# Fitting a nanobody to a YqcC-like protein, swap by swap

An oily patch of protein surface poses a problem of shape. Burying it away from water is favorable, but its partner has to fit without crowding it or stranding polar groups. The target here, a YqcC-like domain-containing protein from Lacimicrobium, offers such a site: helices bearing aromatic side chains and methionines, bordered by loops and charged residues. All structures and binding outcomes here are computed predictions, not measurements.

Target sequence: MSAVSSKHKQTLRLLGRLRLSLEQQALWQSVPPSSAELASEQPFCCDTLMFEQWLQFVFIPKMEALCQHQLPLPGHMSLLPMAEQAWPEHVRGSELMQTLHAFDQLYRQEP

Starting nanobody: QVQLQESGGGLVQAGGSLRLSCAASGNISRFALMGWYRQAPGKEREFVAAIFNNGRTLYADSVKGRFTISRDNAKNTVYLQMNSLKPEDTAVYYCASDVQEYWGQGTQVTVSS

Co-folded model of the target and the binder:
């Protein structure tokens, strides 16, 4: 019983760190785009769906919902290698990258 | 609930090619990201490639230029084209959805020297 609560708690702490570190790197959208832009603009405007937009609008909300409802968490996670491919070298060594590494370490176990 | 099933693995000589498929039981267009991962014996599962629903791709450095991920939403299938295979590519390959909440059972790829 407590093991499920512990991993959910650790995940929530890491999600908070992730948000703060995305903000520190100016990768967090503080003013949301319009609903139409959010739904349709990803393939076209200055970009396709960026990895940081996936983190902000898909990953974080889904993981928060799993934690808040005490639902099963993914058995494995691999975020850091994707970030290394998505972001330039000046992001490397940052708190953001350390947070993603911590996520991967928390979720490294097989079923 | 979505079920994922990989296929296309096998034994191949170094320098050869294989194409892996990941068939989904549901509409994969709802997932913003689909990915391929692999696990060699005694090693941690590692990222190989990802494809976003808008077609953008990411690859691990070890496979860049040799592997190509693609998706066909009409067939609910994600592919991994693997060229110039090396013995170090030997692993069980898994596909996974979105926040990696759904995983397939894996398909074995063995590259002989």
């Amino acid at each position: 019983m407590s093991a499920v609560s512990s991993k959910h708690k650790q995940t929530l702490r890491l999600l908070g760190r992730l948000r703060l570190s995305l903000e520190q790197q100016a990768l967090w959208q503080s003013v949301p785009p319009s609903s139409a832009e959010l739904a349709s603009e990803q393939p076209f405007c200055c970009d396709t769906l960026m990895f940081e937009q996936w983190l902000q609008f898909v990953f974080i909300p889904k993981m928060e919902a799993l934690c808040q409802h005490q639902l099963p968490l993914p058995g494995h996670m691999s975020l850091l290698p994707m970030a290394e491919q998505a972001w330039p070298e000046h992001v490397r060594g940052s708190e953001l990258m350390q947070t993603l590494h911590a996520f991967d370490q928390l979720y490294r176990q097989e079923p | 609930q979505v079920q994922l099933q990989e296929s296309g693995g096998g034994l191949v000589q170094a320098g050869g090619s294989l194409r892996l498929s990941c068939a989904a039981s549901g509409n994969i267009s709802r997932f913003a990201l689909m990915g391929w991962y692999r696990q060699a014996p005694g090693k941690e599962r590692e990222f190989v490639a990802a494809i976003f629903n808008n077609g953008r791709t990411l690859y691990a450095d070890s496979v860049k230029g040799r592997f190509t991920i693609s998706r066909d939403n009409a067939k609910n299938t994600v592919y991994l084209q693997m060229n110039s295979l090396k013995p170090e590519d030997t692993a069980v390959y898994y596909c996974a959805s979105d926040v990696q909440e759904y995983w397939g059972q894996g398909t074995q790829v063995t590259v002989s020297s």

Numbering runs sequentially along each chain, without an antibody scheme. Each variant is built on and compared with the parent sequence, the best design up to that point.

## Q100N

The nanobody's Gln100, in CDR3, lies against the target's Met77 and hydrogen bonds to the backbone of Ser78. Shortened to asparagine, it ranks better, and the variant becomes the parent sequence. Asn100 bonds to the backbone of the target's His76, and the nanobody's Tyr37 also moves from Ser78 to His76. The shorter amide may suit this loop's geometry.

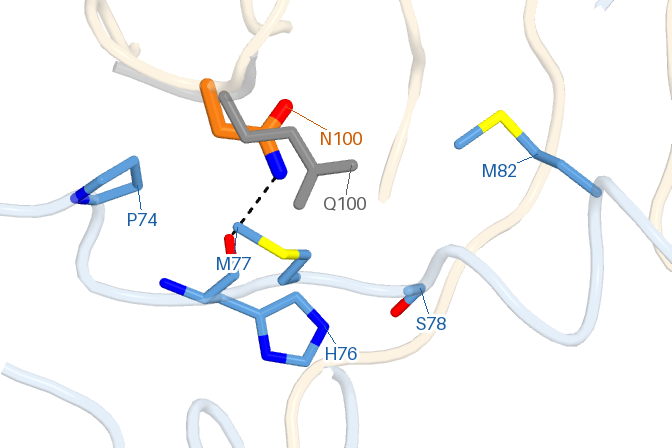
Q100N beside the target's His76, Met77 and Ser78, with the old side chain gray, the new one orange and target residues blue. Dashes in these pictures mark polar contacts in a single prediction; the discussion ignores those that don't recur across predictions.

## N53R/N100W

In CDR2, Asn53 only grazes the target's Gln42, while Asn100 has its backbone bond to His76. Arginine and tryptophan together make predicted binding stronger, and both carry forward.

Arg53 finds no steady partner in this model, but Trp100 nestles among the target's Trp54, Phe59, His76, Met77, Ser78, Leu79 and Met82. Burying that broad ring plausibly outweighs losses elsewhere, including the salt bridge from the nanobody's Asp98 to the target's Lys62. The pairing leaves each swap's share uncertain.

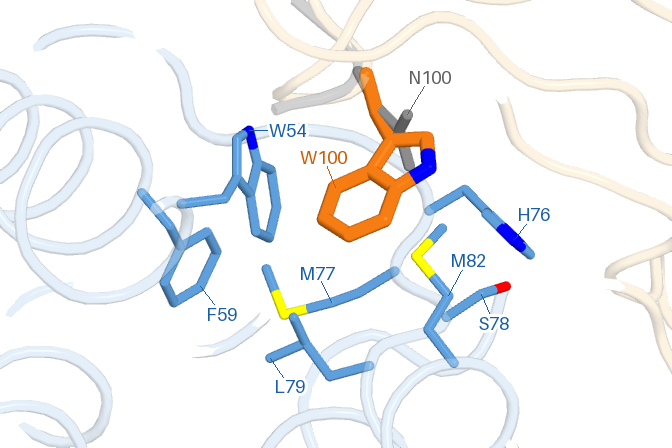
N100W among the target's Trp54, Phe59, His76, Met77, Leu79 and Met82.

## A32L

Ala32 in CDR1 lightly touches the target's Trp54 and Val58. With leucine there, the design scores far below the parent. Leu32 does pack against the target's Leu49 and Val58, so the contacts offer no clear explanation; the extra bulk may strain the loop.

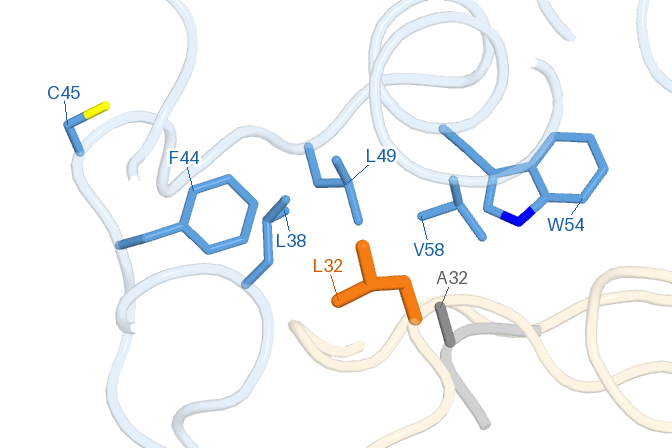
A32L near the target's Leu49, Trp54 and Val58.

## F52G/Y59I

Within CDR2, Phe52 rests on the target's Phe51 and Trp54, and Tyr59 brushes Gln85. Changing them to glycine and isoleucine ranks far worse, with no reliable binding pose. Losing the ring between the nanobody and two target aromatics is the likelier cause, though both swaps could contribute.

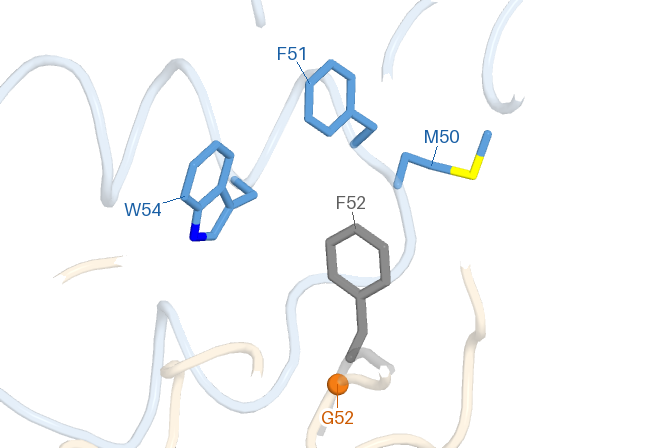
F52G, overlaid on the parent's pose, with the target's Met50, Phe51 and Trp54.

## L33P/W100Y

Leu33 in CDR1 contacts the target's Trp54 and Met82, both also touched by the nanobody's Trp100. This variant substitutes proline and tyrosine, respectively. The modelled interaction gets much weaker, and the nanobody's placement becomes uncertain. Proline constrains the backbone and tyrosine is smaller and more polar than tryptophan, so either could disturb the packing.

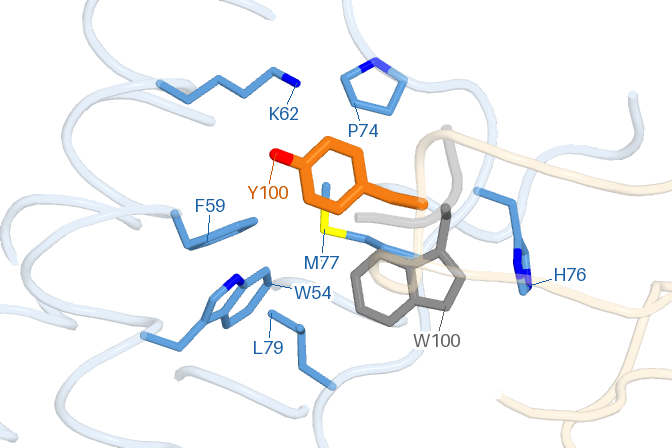
W100Y with the target's Trp54, Phe59, His76, Met77 and Leu79.

## V99F

CDR3's Val99 sits against the target's Phe59 and Lys62. Phenylalanine here ranks far worse. The ring adds contacts with the target's Val58 and Met63, but the neighboring Trp100 loses its hold on the target's Trp54 and Phe59. One large side chain seems to gain surface at the other's expense.

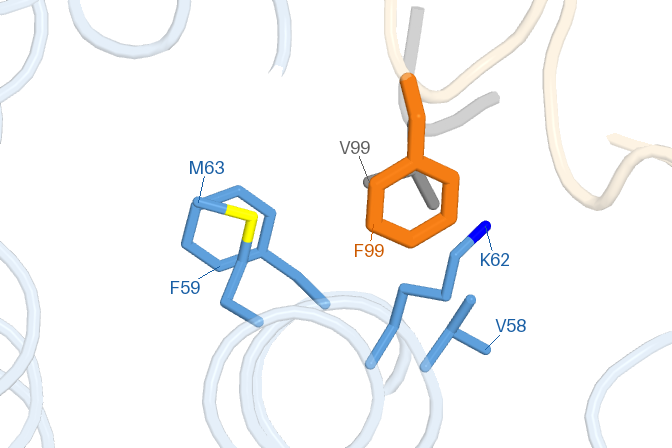
V99F against the target's Val58, Phe59, Lys62 and Met63.

## L33Y

This swap puts tyrosine in place of Leu33, which meets the target's Trp54 and Met82. Predicted binding is much weaker, and no convincing pose emerges. Because the swap stands alone, it implicates this position directly: a rigid ring with a hydroxyl probably cannot fit where leucine does.

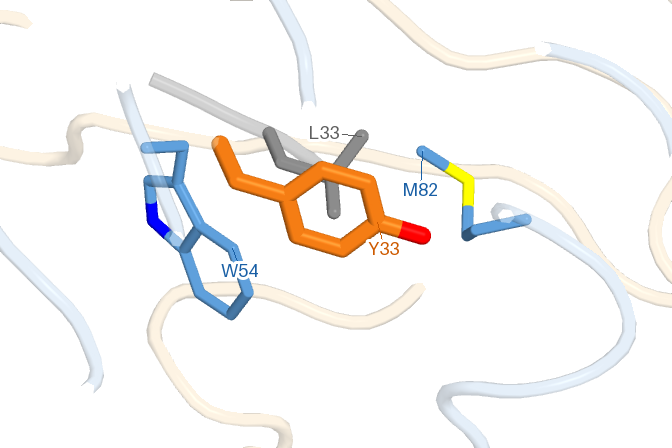
L33Y beside the target's Trp54 and Met82.

## L33W/N54W

Tryptophans replace both Leu33, against the target's Trp54 and Met82, and CDR2's Asn54, against the target's Leu49. The pair scores far below the parent and cannot be placed with confidence. Crowding at position 33 would agree with the tyrosine result, though the second tryptophan may also interfere.

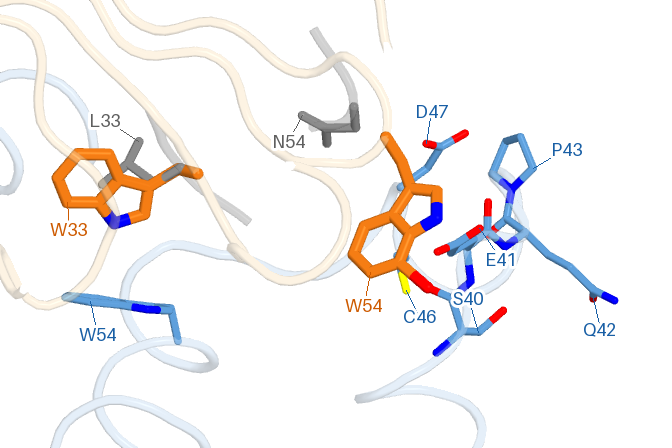
L33W/N54W with the target's Glu41, Gln42, Pro43 and Trp54.

## R30Q/Y59H

Arg30 in CDR1 has no lasting target contact, and the nanobody's Tyr59 skims Gln85. With glutamine and histidine in their places, the ranking is about the same, so the parent stays. Both new residues remain peripheral, which probably explains the tolerance. The nanobody's Phe52 picks up the target's Leu49 without evident benefit.

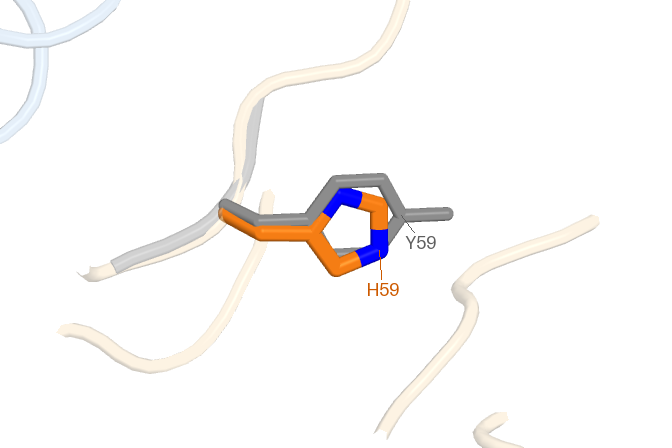
Y59H, with no target residue near enough to be drawn.

## N27R/R30K

Neither Asn27 nor Arg30 in CDR1 holds on to the target. Swapping them for arginine and lysine leaves predicted binding essentially unchanged, and neither is kept. Arg27 forms a salt bridge with the target's Glu41, but exposed charges often gain little by pairing, since water already solvates them well.

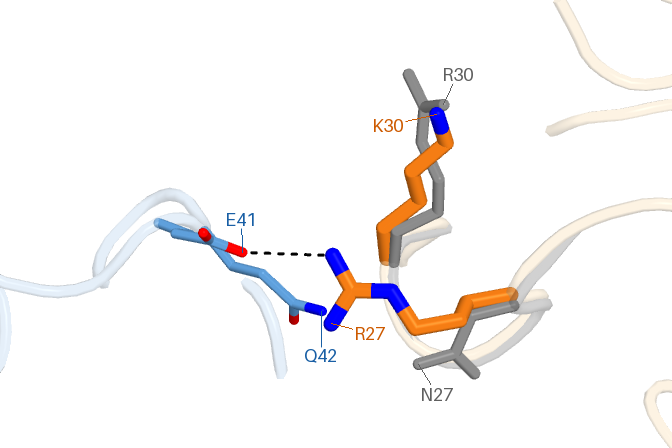
N27R/R30K near the target's Glu41 and Gln42.

## N54G/Y59H

Glycine replaces the nanobody's Asn54, which leans on the target's Leu49, and histidine replaces Tyr59 at the fringe of the target's Gln85. The variant scores above the parent and takes its place.

Gly54 only brushes the target's Gln42 and Thr48, and His59 remains marginal. The nanobody's Phe52 gains the target's Leu49, but it also did so in the neutral R30Q/Y59H. That comparison points tentatively to glycine, whose flexibility may let CDR2 settle more comfortably.

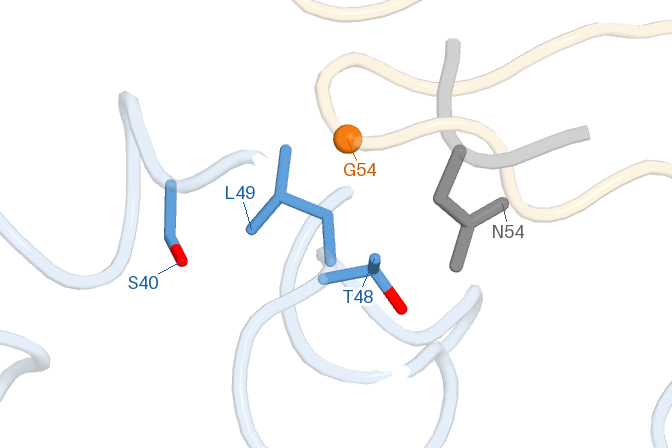
N54G near the target's Ser40, Thr48 and Leu49.

## G54D/W100F

The nanobody's Gly54 makes only glancing contact, while Trp100 spans the target's Phe59, Met82 and the stretch from His76 to Leu79. Aspartate and phenylalanine in these positions make the modelled interaction much weaker.

Asp54 touches the target's Thr48 and Leu49 and bonds to the Leu49 backbone, but Phe100 keeps only Met77, Ser78 and Leu79. The nanobody's Arg53 also loses a backbone bond to the target's Leu38. A poorly filled pocket, a stiffer CDR2 or both could be responsible.

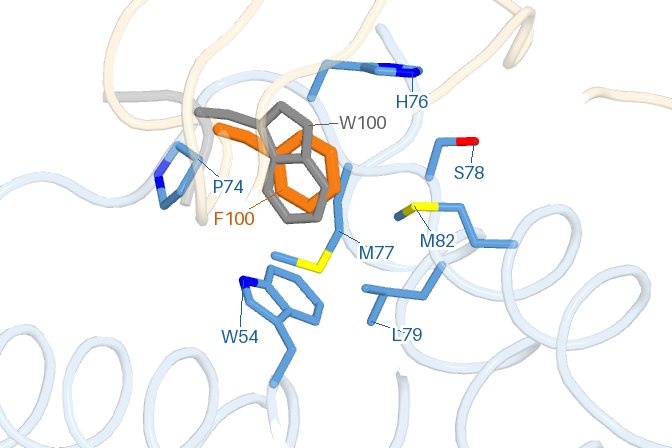
W100F with the target's His76, Met77, Ser78, Leu79 and Met82.

## F52V

Phe52 in CDR2 now covers the target's Leu49, Phe51 and Trp54. Valine alone ranks far worse and leaves the pose unresolved. As the earlier glycine suggested, this spot appears to need a ring's reach and flat face; being hydrophobic is not enough.

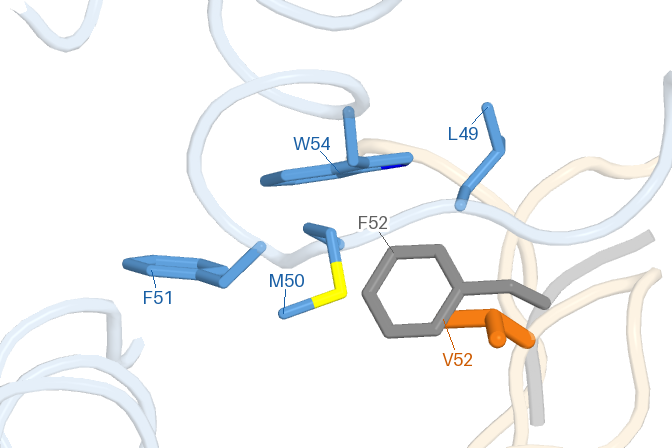
F52V beside the target's Leu49, Phe51 and Trp54.

## L58N

CDR2's Leu58 lies across the target's Met82, Gln85 and Ala86. Asparagine is similar in size but polar, and with it predicted binding is much weaker. Asn58 bonds to the Met82 backbone and still touches Gln85, but no longer packs against Met82 or Ala86. The nanobody's Arg53 and Asp98 lose contacts too. A hydrogen bond seems a poor trade for nonpolar cover on this helix.

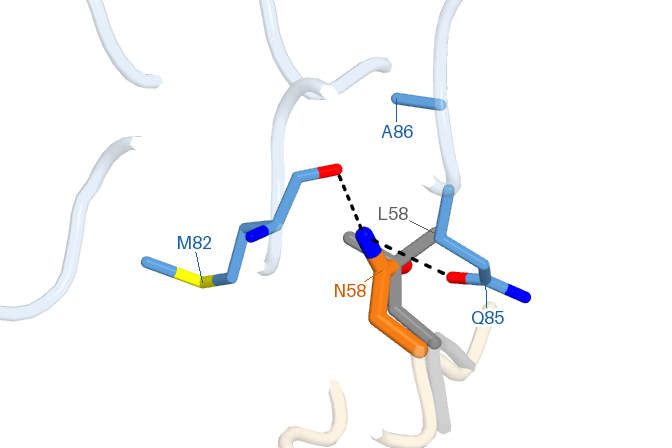
L58N with the target's Met82, Gln85 and Ala86.

## L33A/W100F

Two nanobody side chains shrink: Leu33, on the target's Trp54 and Met82, becomes alanine, and Trp100, between the target's Phe59 and the His76 loop, becomes phenylalanine. The design ranks worse. Ala33 keeps Trp54 but loses Met82, while Phe100 gains Pro74 but loses Phe59 and His76. Both changes may leave gaps, although the nanobody still finds a pose.

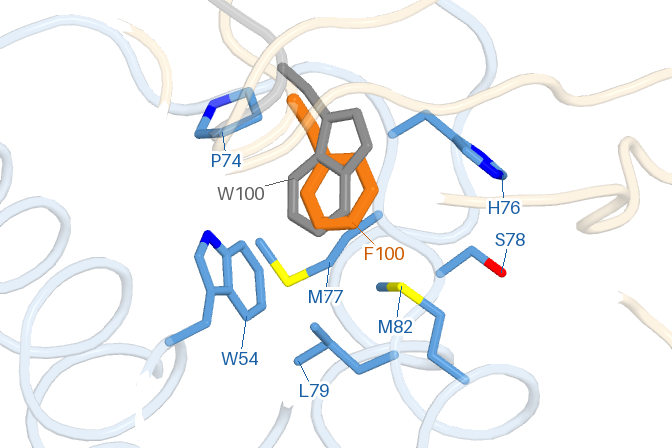
W100F among the target's Pro74, Met77, Ser78, Leu79 and Met82.

## L33F/A50D

Leu33 and CDR2's Ala50 both meet the target's Met82, the alanine only faintly; Leu33 also touches Trp54. Exchanged for phenylalanine and aspartate, they score far below the parent, with no dependable pose. Either ring crowding or a charge buried beside methionine could account for this.

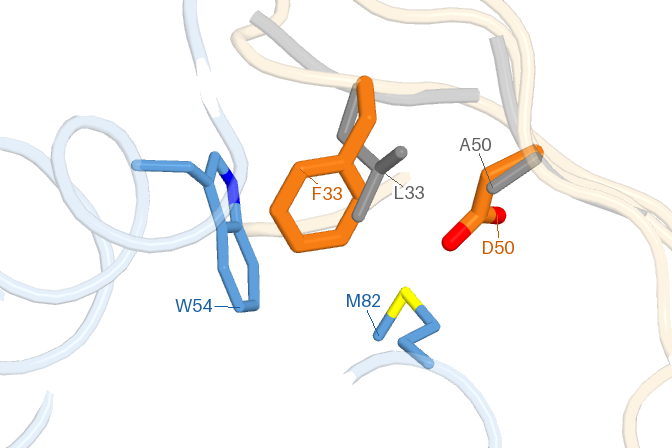
L33F/A50D, overlaid on the parent's pose, with the target's Trp54 and Met82.

## D98H/E101T

In CDR3, Asp98 hydrogen bonds to the target's Trp54 and Glu101 forms a salt bridge with Lys62. With histidine and threonine instead, the modelled interaction gets much weaker and the binding mode is unclear. Removing both acids probably leaves those target groups poorly partnered, but the two effects cannot be separated.

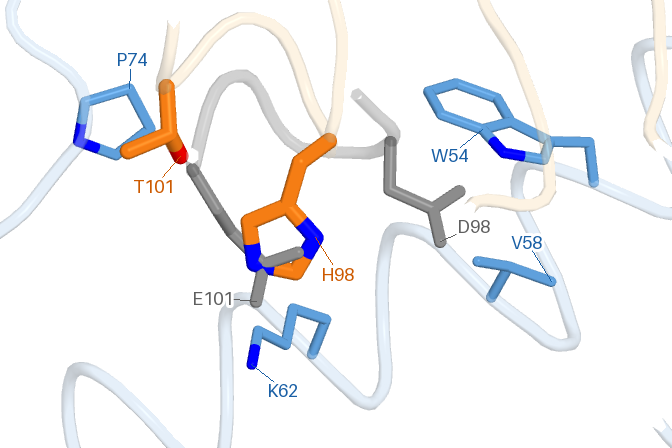
D98H/E101T near the target's Trp54, Val58 and Lys62.

## L33R

Arginine takes over from Leu33 against the target's Trp54 and Met82. It ranks far worse, without a trustworthy pose. A long, charged side chain is likely costly to bury between these largely nonpolar residues.

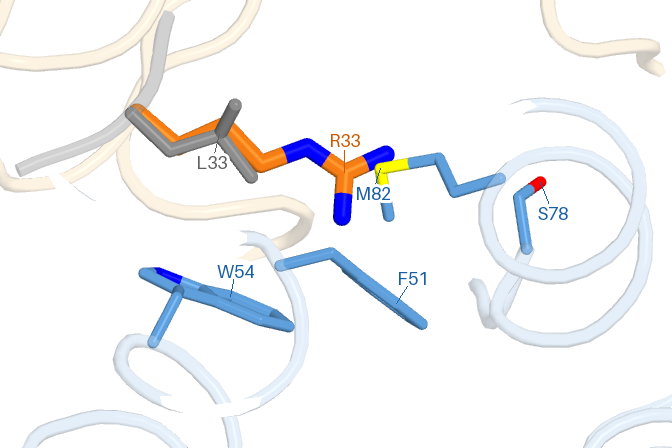
L33R, overlaid on the parent's pose, with the target's Phe51, Trp54 and Met82.

## What this target wants from a binder

The best design overall carries N53R/N54G/Y59H/Q100W. It ranks far better than the starting nanobody, and its interface is predicted with confidence.

Final sequence: QVQLQESGGGLVQAGGSLRLSCAASGNISRFALMGWYRQAPGKEREFVAAIFRGGRTLHADSVKGRFTISRDNAKNTVYLQMNSLKPEDTAVYYCASDVWEYWGQGTQVTVSS

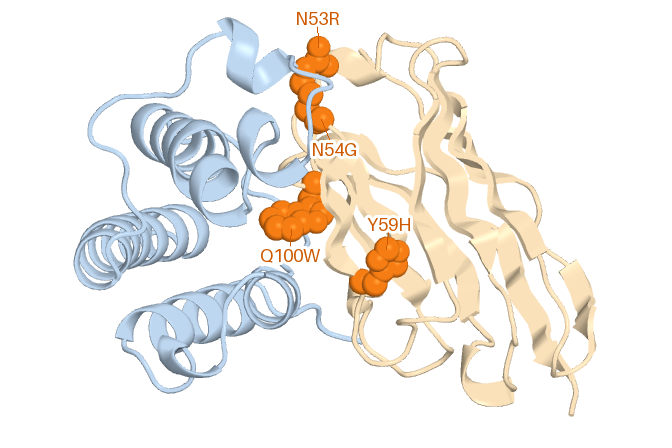
The final complex, with the target pale blue, the nanobody pale orange and side chains that differ from the start as orange spheres.

The predictions favor a closely fitted nonpolar core around the target's Trp54 and Met82. On the nanobody, that means leucine at 33, an aromatic ring at 52, leucine at 58 and a compact valine at 99. Tryptophan at 100 reaches from the target's Phe59 to the His76 loop and appears preferable to smaller rings, though it was always changed alongside another residue.

Around that core, the models favor keeping the nanobody's Asp98 and Glu101, which pair with the target's Trp54 and Lys62. Glycine seems to suit position 54, and Arg53 ends up against the target's Leu38 and Ala39. The nanobody's framework adds contacts that no swap tested directly: Tyr37, Arg45 and Trp103 with the target's His76, Phe47 with Pro81 and Met82, Glu44 with Arg108, and Asp61 and Lys64 with Gln85.

Nanobody positions 27, 30 and 59 look tolerant. The predictions argue against added bulk at 32, 33 or 99, charge at 33, a small side chain at 52 and a polar one at 58, even when the swap brings a new contact.